Student: The target is Immunity protein 35 from Streptosporangium: MPPHFFHNGPSRDEIIRVAEALQGELALRNIPADVHEVIQGQALVSVYYGLVAHTNGRFIWWISPEPSRGGGLLRTYARSPARAAARLAIHHEVVQSRPLAELTELPHSRSPADLVVARHALRV

The starting nanobody, numbered sequentially along its chain, is: EVQLVESGGGLVQPGRSLTLSCAASGFTLSGEFMGWYRQAPGKQRELVAAISTYYIRYADSVKGRFTISRDNAKNSIYLQMNSLRPEDTALYYCAALQSSRLAVYWGQGTQVTVSS

A model of the two together, with the target as the first chain:
Amino acid sequence: MPPHFFHNGPSRDEIIRVAEALQGELALRNIPADVHEVIQGQALVSVYYGLVAHTNGRFIWWISPEPSRGGGLLRTYARSPARAAARLAIHHEVVQSRPLAELTELPHSRSPADLVVARHALRV
Amino acid sequence: EVQLVESGGGLVQPGRSLTLSCAASGFTLSGEFMGWYRQAPGKQRELVAAISTYYIRYADSVKGRFTISRDNAKNSIYLQMNSLRPEDTALYYCAALQSSRLAVYWGQGTQVTVSS
Repeated sequence: MPPHFFHNGPSRDEIIRVAEALQGELALRNIPADVHEVIQGQALVSVYYGLVAHTNGRFIWWISPEPSRGGGLLRTYARSPARAAARLAIHHEVVQSRPLAELTELPHSRSPADLVVARHALRV
Repeated sequence: EVQLVESGGGLVQPGRSLTLSCAASGFTLSGEFMGWYRQAPGKQRELVAAISTYYIRYADSVKGRFTISRDNAKNSIYLQMNSLRPEDTALYYCAALQSSRLAVYWGQGTQVTVSS
């Protein structure tokens, strides 16, 4: 085992860098997203109401807006910001098609992005 | 009150350079996502370059030619545009996403025209 076997996590700066990379890839797709500060080894990237990505600096994951076959939560994982952004863009279209009232039934986001997307959902 | 003011646009010949500036007021840039977008007539607005605390992202069409930078003391971002092409002709906008306010702010735009 290498001497660093027990040094298990990316630094706070590395975690934020991955979150910011995801934010940049989403921006290339015209999807604004907010990066939140690291809490307990994770950063949050708020894409839409009920669509909040998490990263620990190595992986990116979020709760799918589409339930599993059994009705339980389905997590989507991606190993790169570019892959995550591509899949988040698909899920972003899914949640944009729903009335805001239905979005309150998705897994709750702790992200302030819910306020941004509420404003977006009200645009004519 | 957040304001973003772009400057530095103009008419230049192909192959020349321009520097765009975006000064922010009512908004502290430290750690926030900011970027340059552009829109040509009849086209969708597209990201050109973005900067945040630890990450810089370029559109593929401008990599190696454009450089984004930030000066937190002047509360400003810049876009150095080298080797300009006619295809870079567009209205260039500064944008900022202030996460504590959950808001996307836009400037009024500065025109860049690359023509012989």

All binding effects described here come from structure prediction, not from experiments.

What does Glu32 to Lys in the binder's CDR1 do?

Tutor: The variant is predicted to bind better and becomes the template. Neither side chain keeps a steady contact with the target. The charge reversal may suit a site with several acidic residues, but no direct interaction explains the gain.

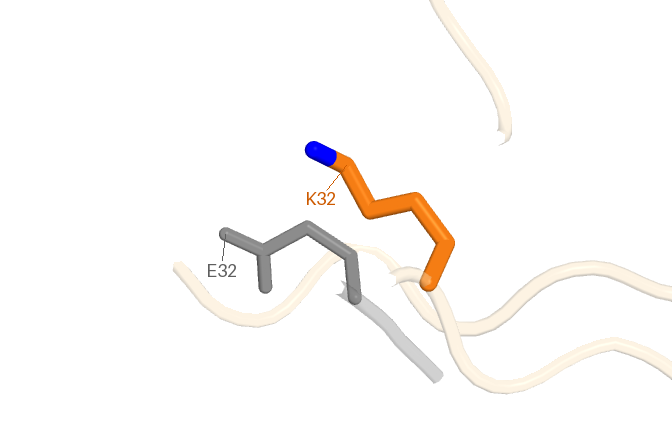
Glu32 to Lys, with the old side chain gray and the new orange; target residues, otherwise blue, are too distant to appear. Each close-up shows one of several predicted models, with close polar atoms joined by dashes; only those that persist from model to model count as bonds in the text.

Student: And Ser52 to Thr, in CDR2?

Tutor: Predicted affinity is lower. Both residues hydrogen-bond to the target's Glu20 and rest against it, so the contacts leave the loss unexplained. Threonine's extra methyl may fit awkwardly.

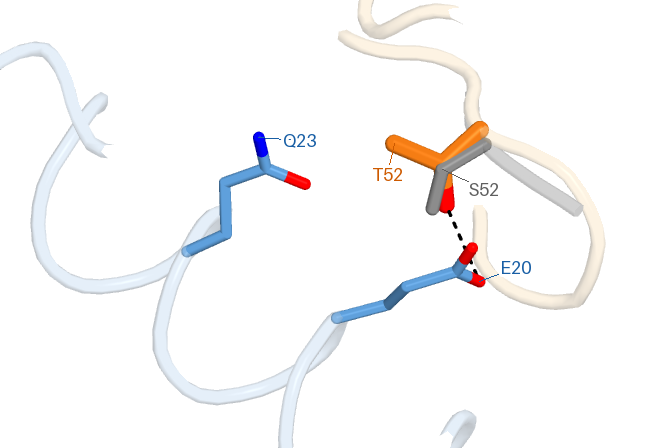
Ser52 to Thr, beside target Glu20 and Gln23.

Student: What about Phe33 to His, in CDR1?

Tutor: It is predicted to bind far worse. Phenylalanine lies against Gln23 and Ala27 on a target helix, whereas histidine leaves the binder without a reliable placement. A smaller, more polar ring probably covers that patch poorly.

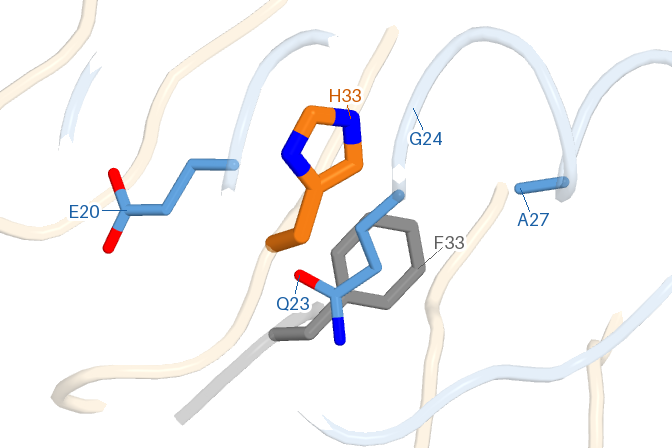
Phe33 to His, with target Glu20, Gln23, Gly24 and Ala27.

Student: How does Ser52 to Arg fare?

Tutor: Predicted affinity is far lower, and the complex becomes uncertain. Arginine could in principle pair with the target's Glu20, but it likely needs more room than serine's compact hydrogen bond allows.

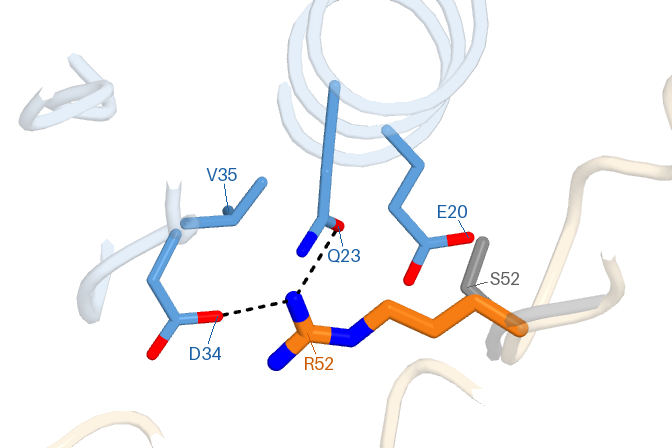
Ser52 to Arg, near target Glu20, Gln23, Asp34 and Val35.

Student: What happens with Thr53 to Asn, in CDR2?

Tutor: This variant is predicted to bind worse. Like threonine, asparagine hydrogen-bonds to the target's Glu20 through both backbone and side chain, so the contacts offer no clear reason.

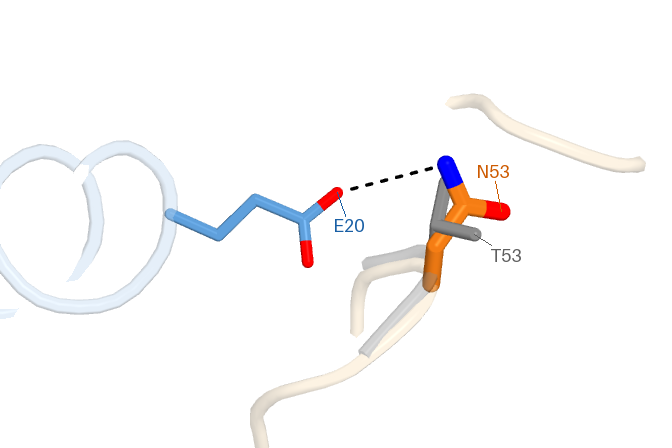
Thr53 to Asn, beside target Glu20.

Student: And Arg57 to Tyr, in the same loop?

Tutor: Much lower affinity is predicted. Arginine forms a salt bridge with the target's Glu25 and lies along Gly24 and Leu28. Tyrosine yields no dependable pose, plausibly because a neutral ring cannot replace that charge pairing.

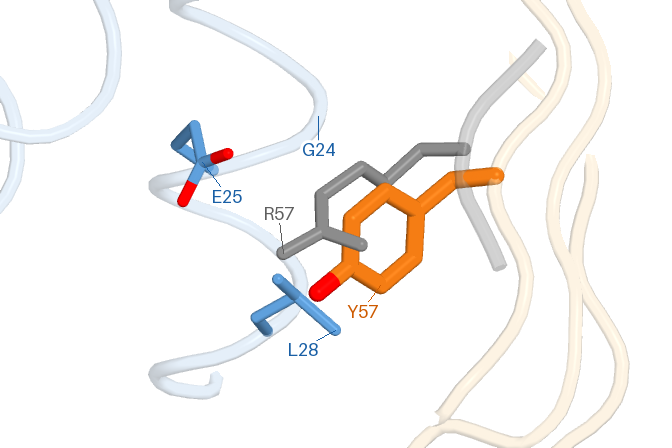
Arg57 to Tyr, with target Gly24, Glu25 and Leu28.

Student: What does Phe33 to Gln give?

Tutor: Far lower predicted affinity, with no settled binding arrangement. A flexible polar amide seems a poor substitute for a hydrophobic ring over the target's Gln23 and Ala27.

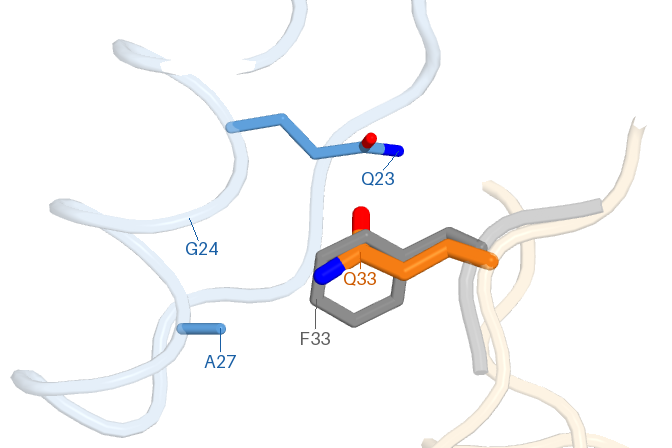
Phe33 to Gln, near target Gln23, Gly24 and Ala27.

Student: How about Ser100 to Trp, in CDR3?

Tutor: It is predicted to bind worse. Serine has no steady contact in this template. Tryptophan makes a backbone hydrogen bond to the target's Asp34 and touches its His36, Pro112, Ala113 and Val116, while the binder's Ser99 gains a hydrogen bond to Asp34. These added contacts do not explain the loss, though accommodating the bulky ring may strain the loop.

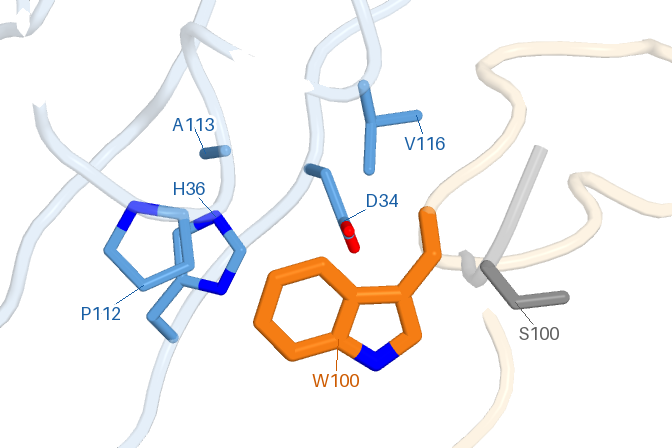
Ser100 to Trp, among target Asp34, His36, Pro112, Ala113 and Val116.

Student: And Phe33 to Met?

Tutor: Predicted affinity is much lower, and the binder's position is uncertain. Methionine is hydrophobic but flexible, which suggests that packing against the target's Gln23 and Ala27 also depends on phenylalanine's flat shape.

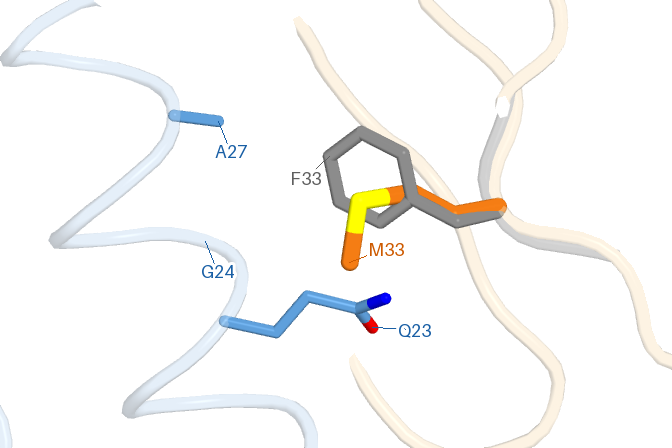
Phe33 to Met, laid onto the template's pose, with target Gln23, Gly24 and Ala27.

Student: What about Phe33 to Trp?

Tutor: That too is predicted to bind far worse, with no trustworthy pose. Tryptophan is aromatic, but its double ring may be too large for the spot phenylalanine occupies on the target helix.

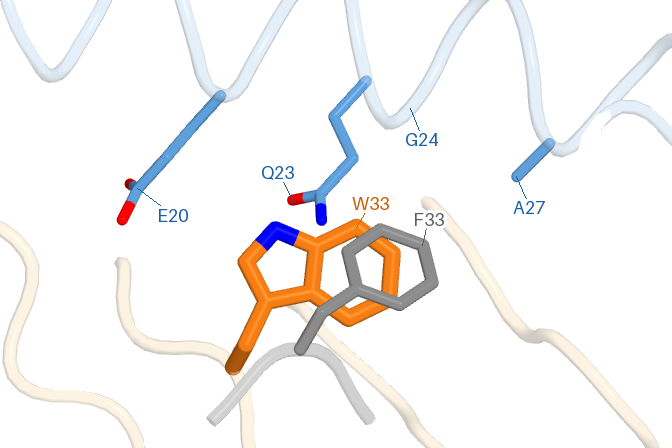
Phe33 to Trp, beside target Glu20, Gln23, Gly24 and Ala27.

Student: How does Tyr54 to Val, in CDR2, compare?

Tutor: Its predicted affinity is far below the template's. Tyrosine hydrogen-bonds to the target's Asp13, lies across Asp13, Ile16 and Arg17, and bonds to Glu20 through its backbone. Valine gives no reliable complex, probably because it lacks both the reach and the hydroxyl.

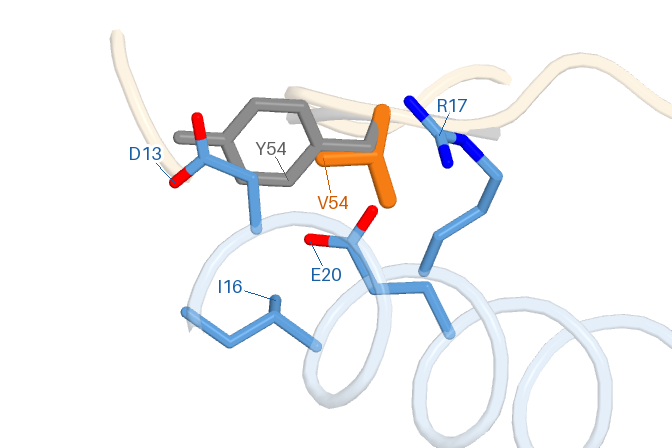
Tyr54 to Val, laid onto the template's pose, with target Asp13, Ile16, Arg17 and Glu20.

Student: And Tyr54 to Gln?

Tutor: The variant is predicted to bind much worse and cannot be placed with confidence. Glutamine can donate hydrogen bonds, but presumably cannot match the ring's broad contact with the target's Ile16 and Arg17.

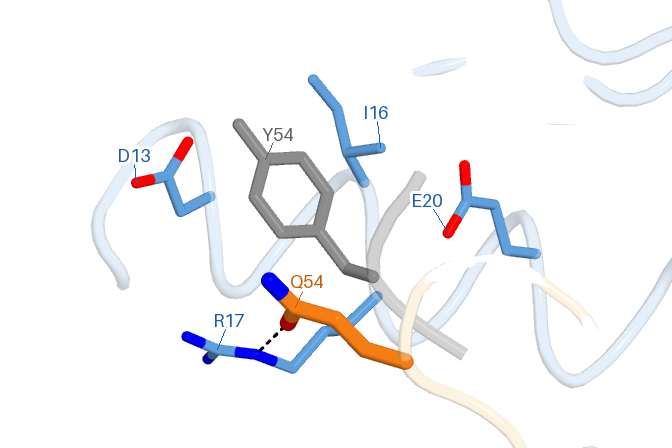
Tyr54 to Gln, near target Asp13, Ile16, Arg17 and Glu20.

Student: What does Tyr54 to Asp do?

Tutor: Again, predicted affinity is far lower and the pose is unresolved. Besides removing the ring, the edit would put a negative charge near the target's Asp13 and Glu20, where repulsion is plausible.

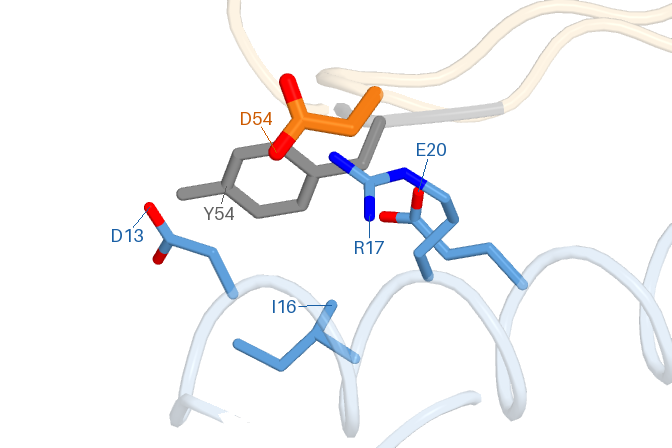
Tyr54 to Asp, laid onto the template's pose, with target Asp13, Ile16, Arg17 and Glu20.

Student: And Tyr54 to Thr?

Tutor: It is predicted to bind far worse, with no convincing placement. Threonine has a hydroxyl, but is probably too short to reach the target's Asp13 or cover the helix as tyrosine does.

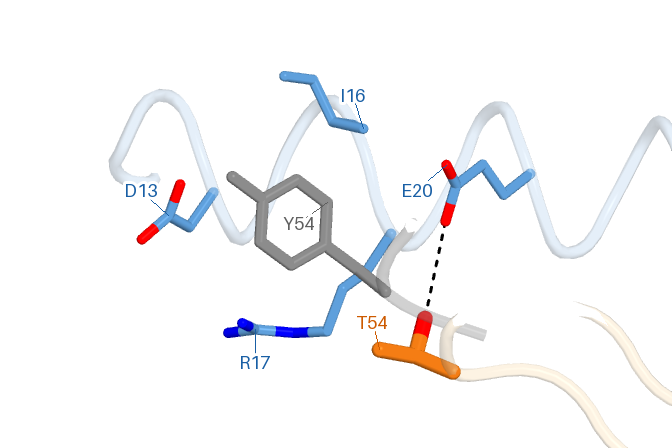
Tyr54 to Thr, beside target Asp13, Ile16, Arg17 and Glu20.

Student: What happens with Thr53 to Arg?

Tutor: Predicted affinity is higher, so Arg53 joins Lys32 in the template. The backbone hydrogen bond to the target's Glu20 stays, while the side chain trades its bond to Glu20 for a salt bridge with the target's Glu37. The binder's Ser99 also comes to rest against the target's Asp34. Arginine's length and positive charge may suit this acidic neighbourhood.

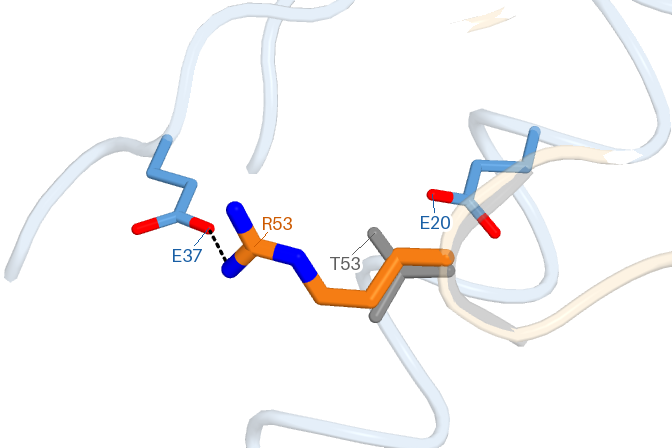
Thr53 to Arg, with target Glu20 and Glu37.

Student: How does Ser100 to Met fare?

Tutor: It is predicted to bind far worse. In the current template, serine touches the target's His120 and makes a backbone hydrogen bond to it. Methionine keeps no steady contact, perhaps because its larger side chain shifts the loop.

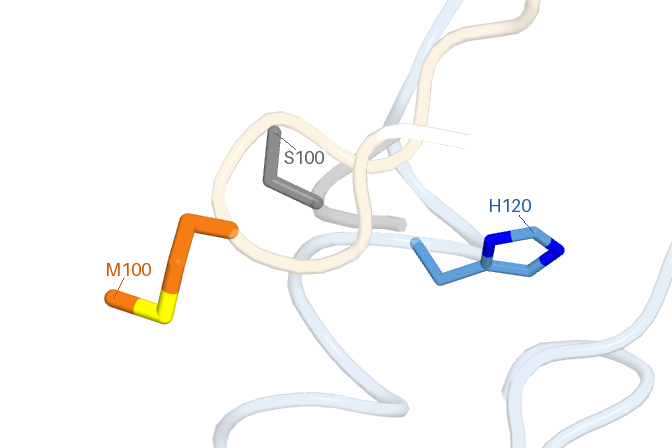
Ser100 to Met, near target His120.

Student: And Val104 to Trp, in CDR3?

Tutor: This variant is predicted to bind better and becomes the template. Valine only grazes the target's Pro32, and tryptophan lightly brushes both Ala27 and Pro32. Meanwhile, the binder's Arg53 loses its salt bridge to the target's Glu37, and Ser99 its packing against the target's Asp34. The larger ring may shield the edge of the interface, but the contacts do not clearly account for the gain.

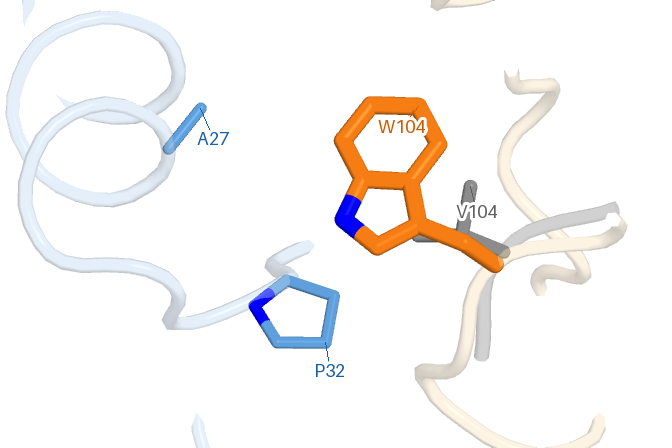
Val104 to Trp, beside target Ala27 and Pro32.

Student: What about Tyr55 to Trp, in CDR2?

Tutor: Far lower affinity is predicted, so the template stays. Tyrosine fits against the target's Arg17, Glu20 and Ala21, with a backbone hydrogen bond to Glu20. Tryptophan leaves the pose in doubt, possibly because its bulk pushes CDR2 off the helix.

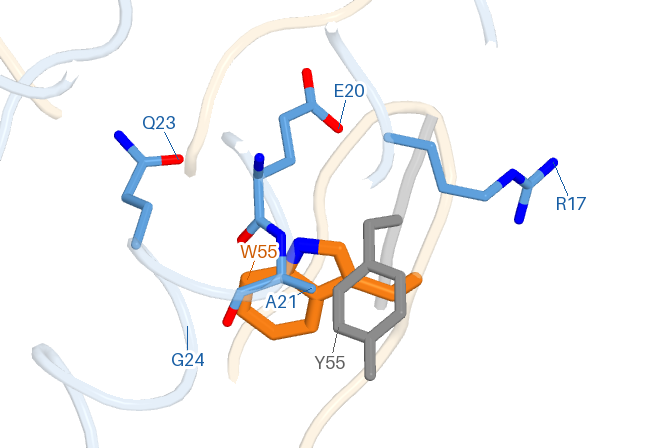
Tyr55 to Trp, among target Arg17, Glu20, Ala21, Gln23 and Gly24.

Student: Which design comes out best overall?

Tutor: The one combining Glu32 to Lys, Thr53 to Arg and Val104 to Trp. It is predicted to bind far better than the start, with a confidently modelled interface.

Its sequence is: EVQLVESGGGLVQPGRSLTLSCAASGFTLSGKFMGWYRQAPGKQRELVAAISRYYIRYADSVKGRFTISRDNAKNSIYLQMNSLRPEDTALYYCAALQSSRLAWYWGQGTQVTVSS

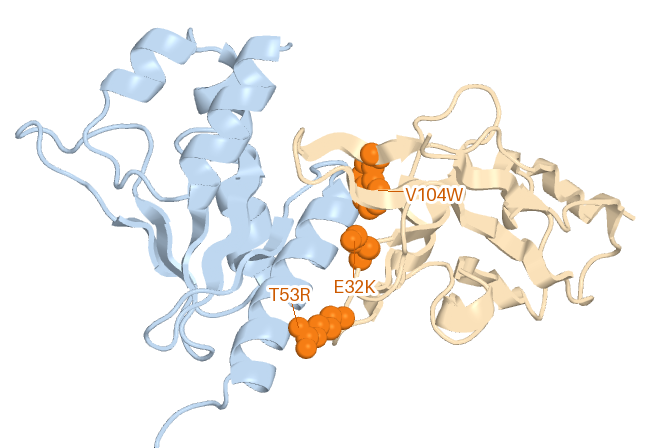
The final complex, with the target pale blue, the binder pale orange and side chains that differ from the start as orange spheres.

Student: So what does this target want from a binder?

Tutor: The predictions favor a close fit along its helical surface from Asp13 to Leu28. The target's Glu20 is central, accepting hydrogen bonds from the binder's small Ser52 and the backbone of positions 53 to 55. Around it, the binder's Tyr54 supplies a ring and a hydroxyl that reaches Asp13, Tyr55 covers Ala21, Phe33 lays a hydrophobic ring over Gln23 and Ala27, and Arg57 pairs with Glu25.

Positive side chains are favored at binder positions 32 and 53, although neither forms a salt bridge in the final complex, and tryptophan is preferred to valine at 104. The predictions argue against enlarging the binder's Ser52, Tyr55 or Ser100, replacing Phe33 even with another ring, shortening Tyr54, or trading Arg57's charge for a neutral ring. Extra contacts alone do not ensure higher predicted affinity.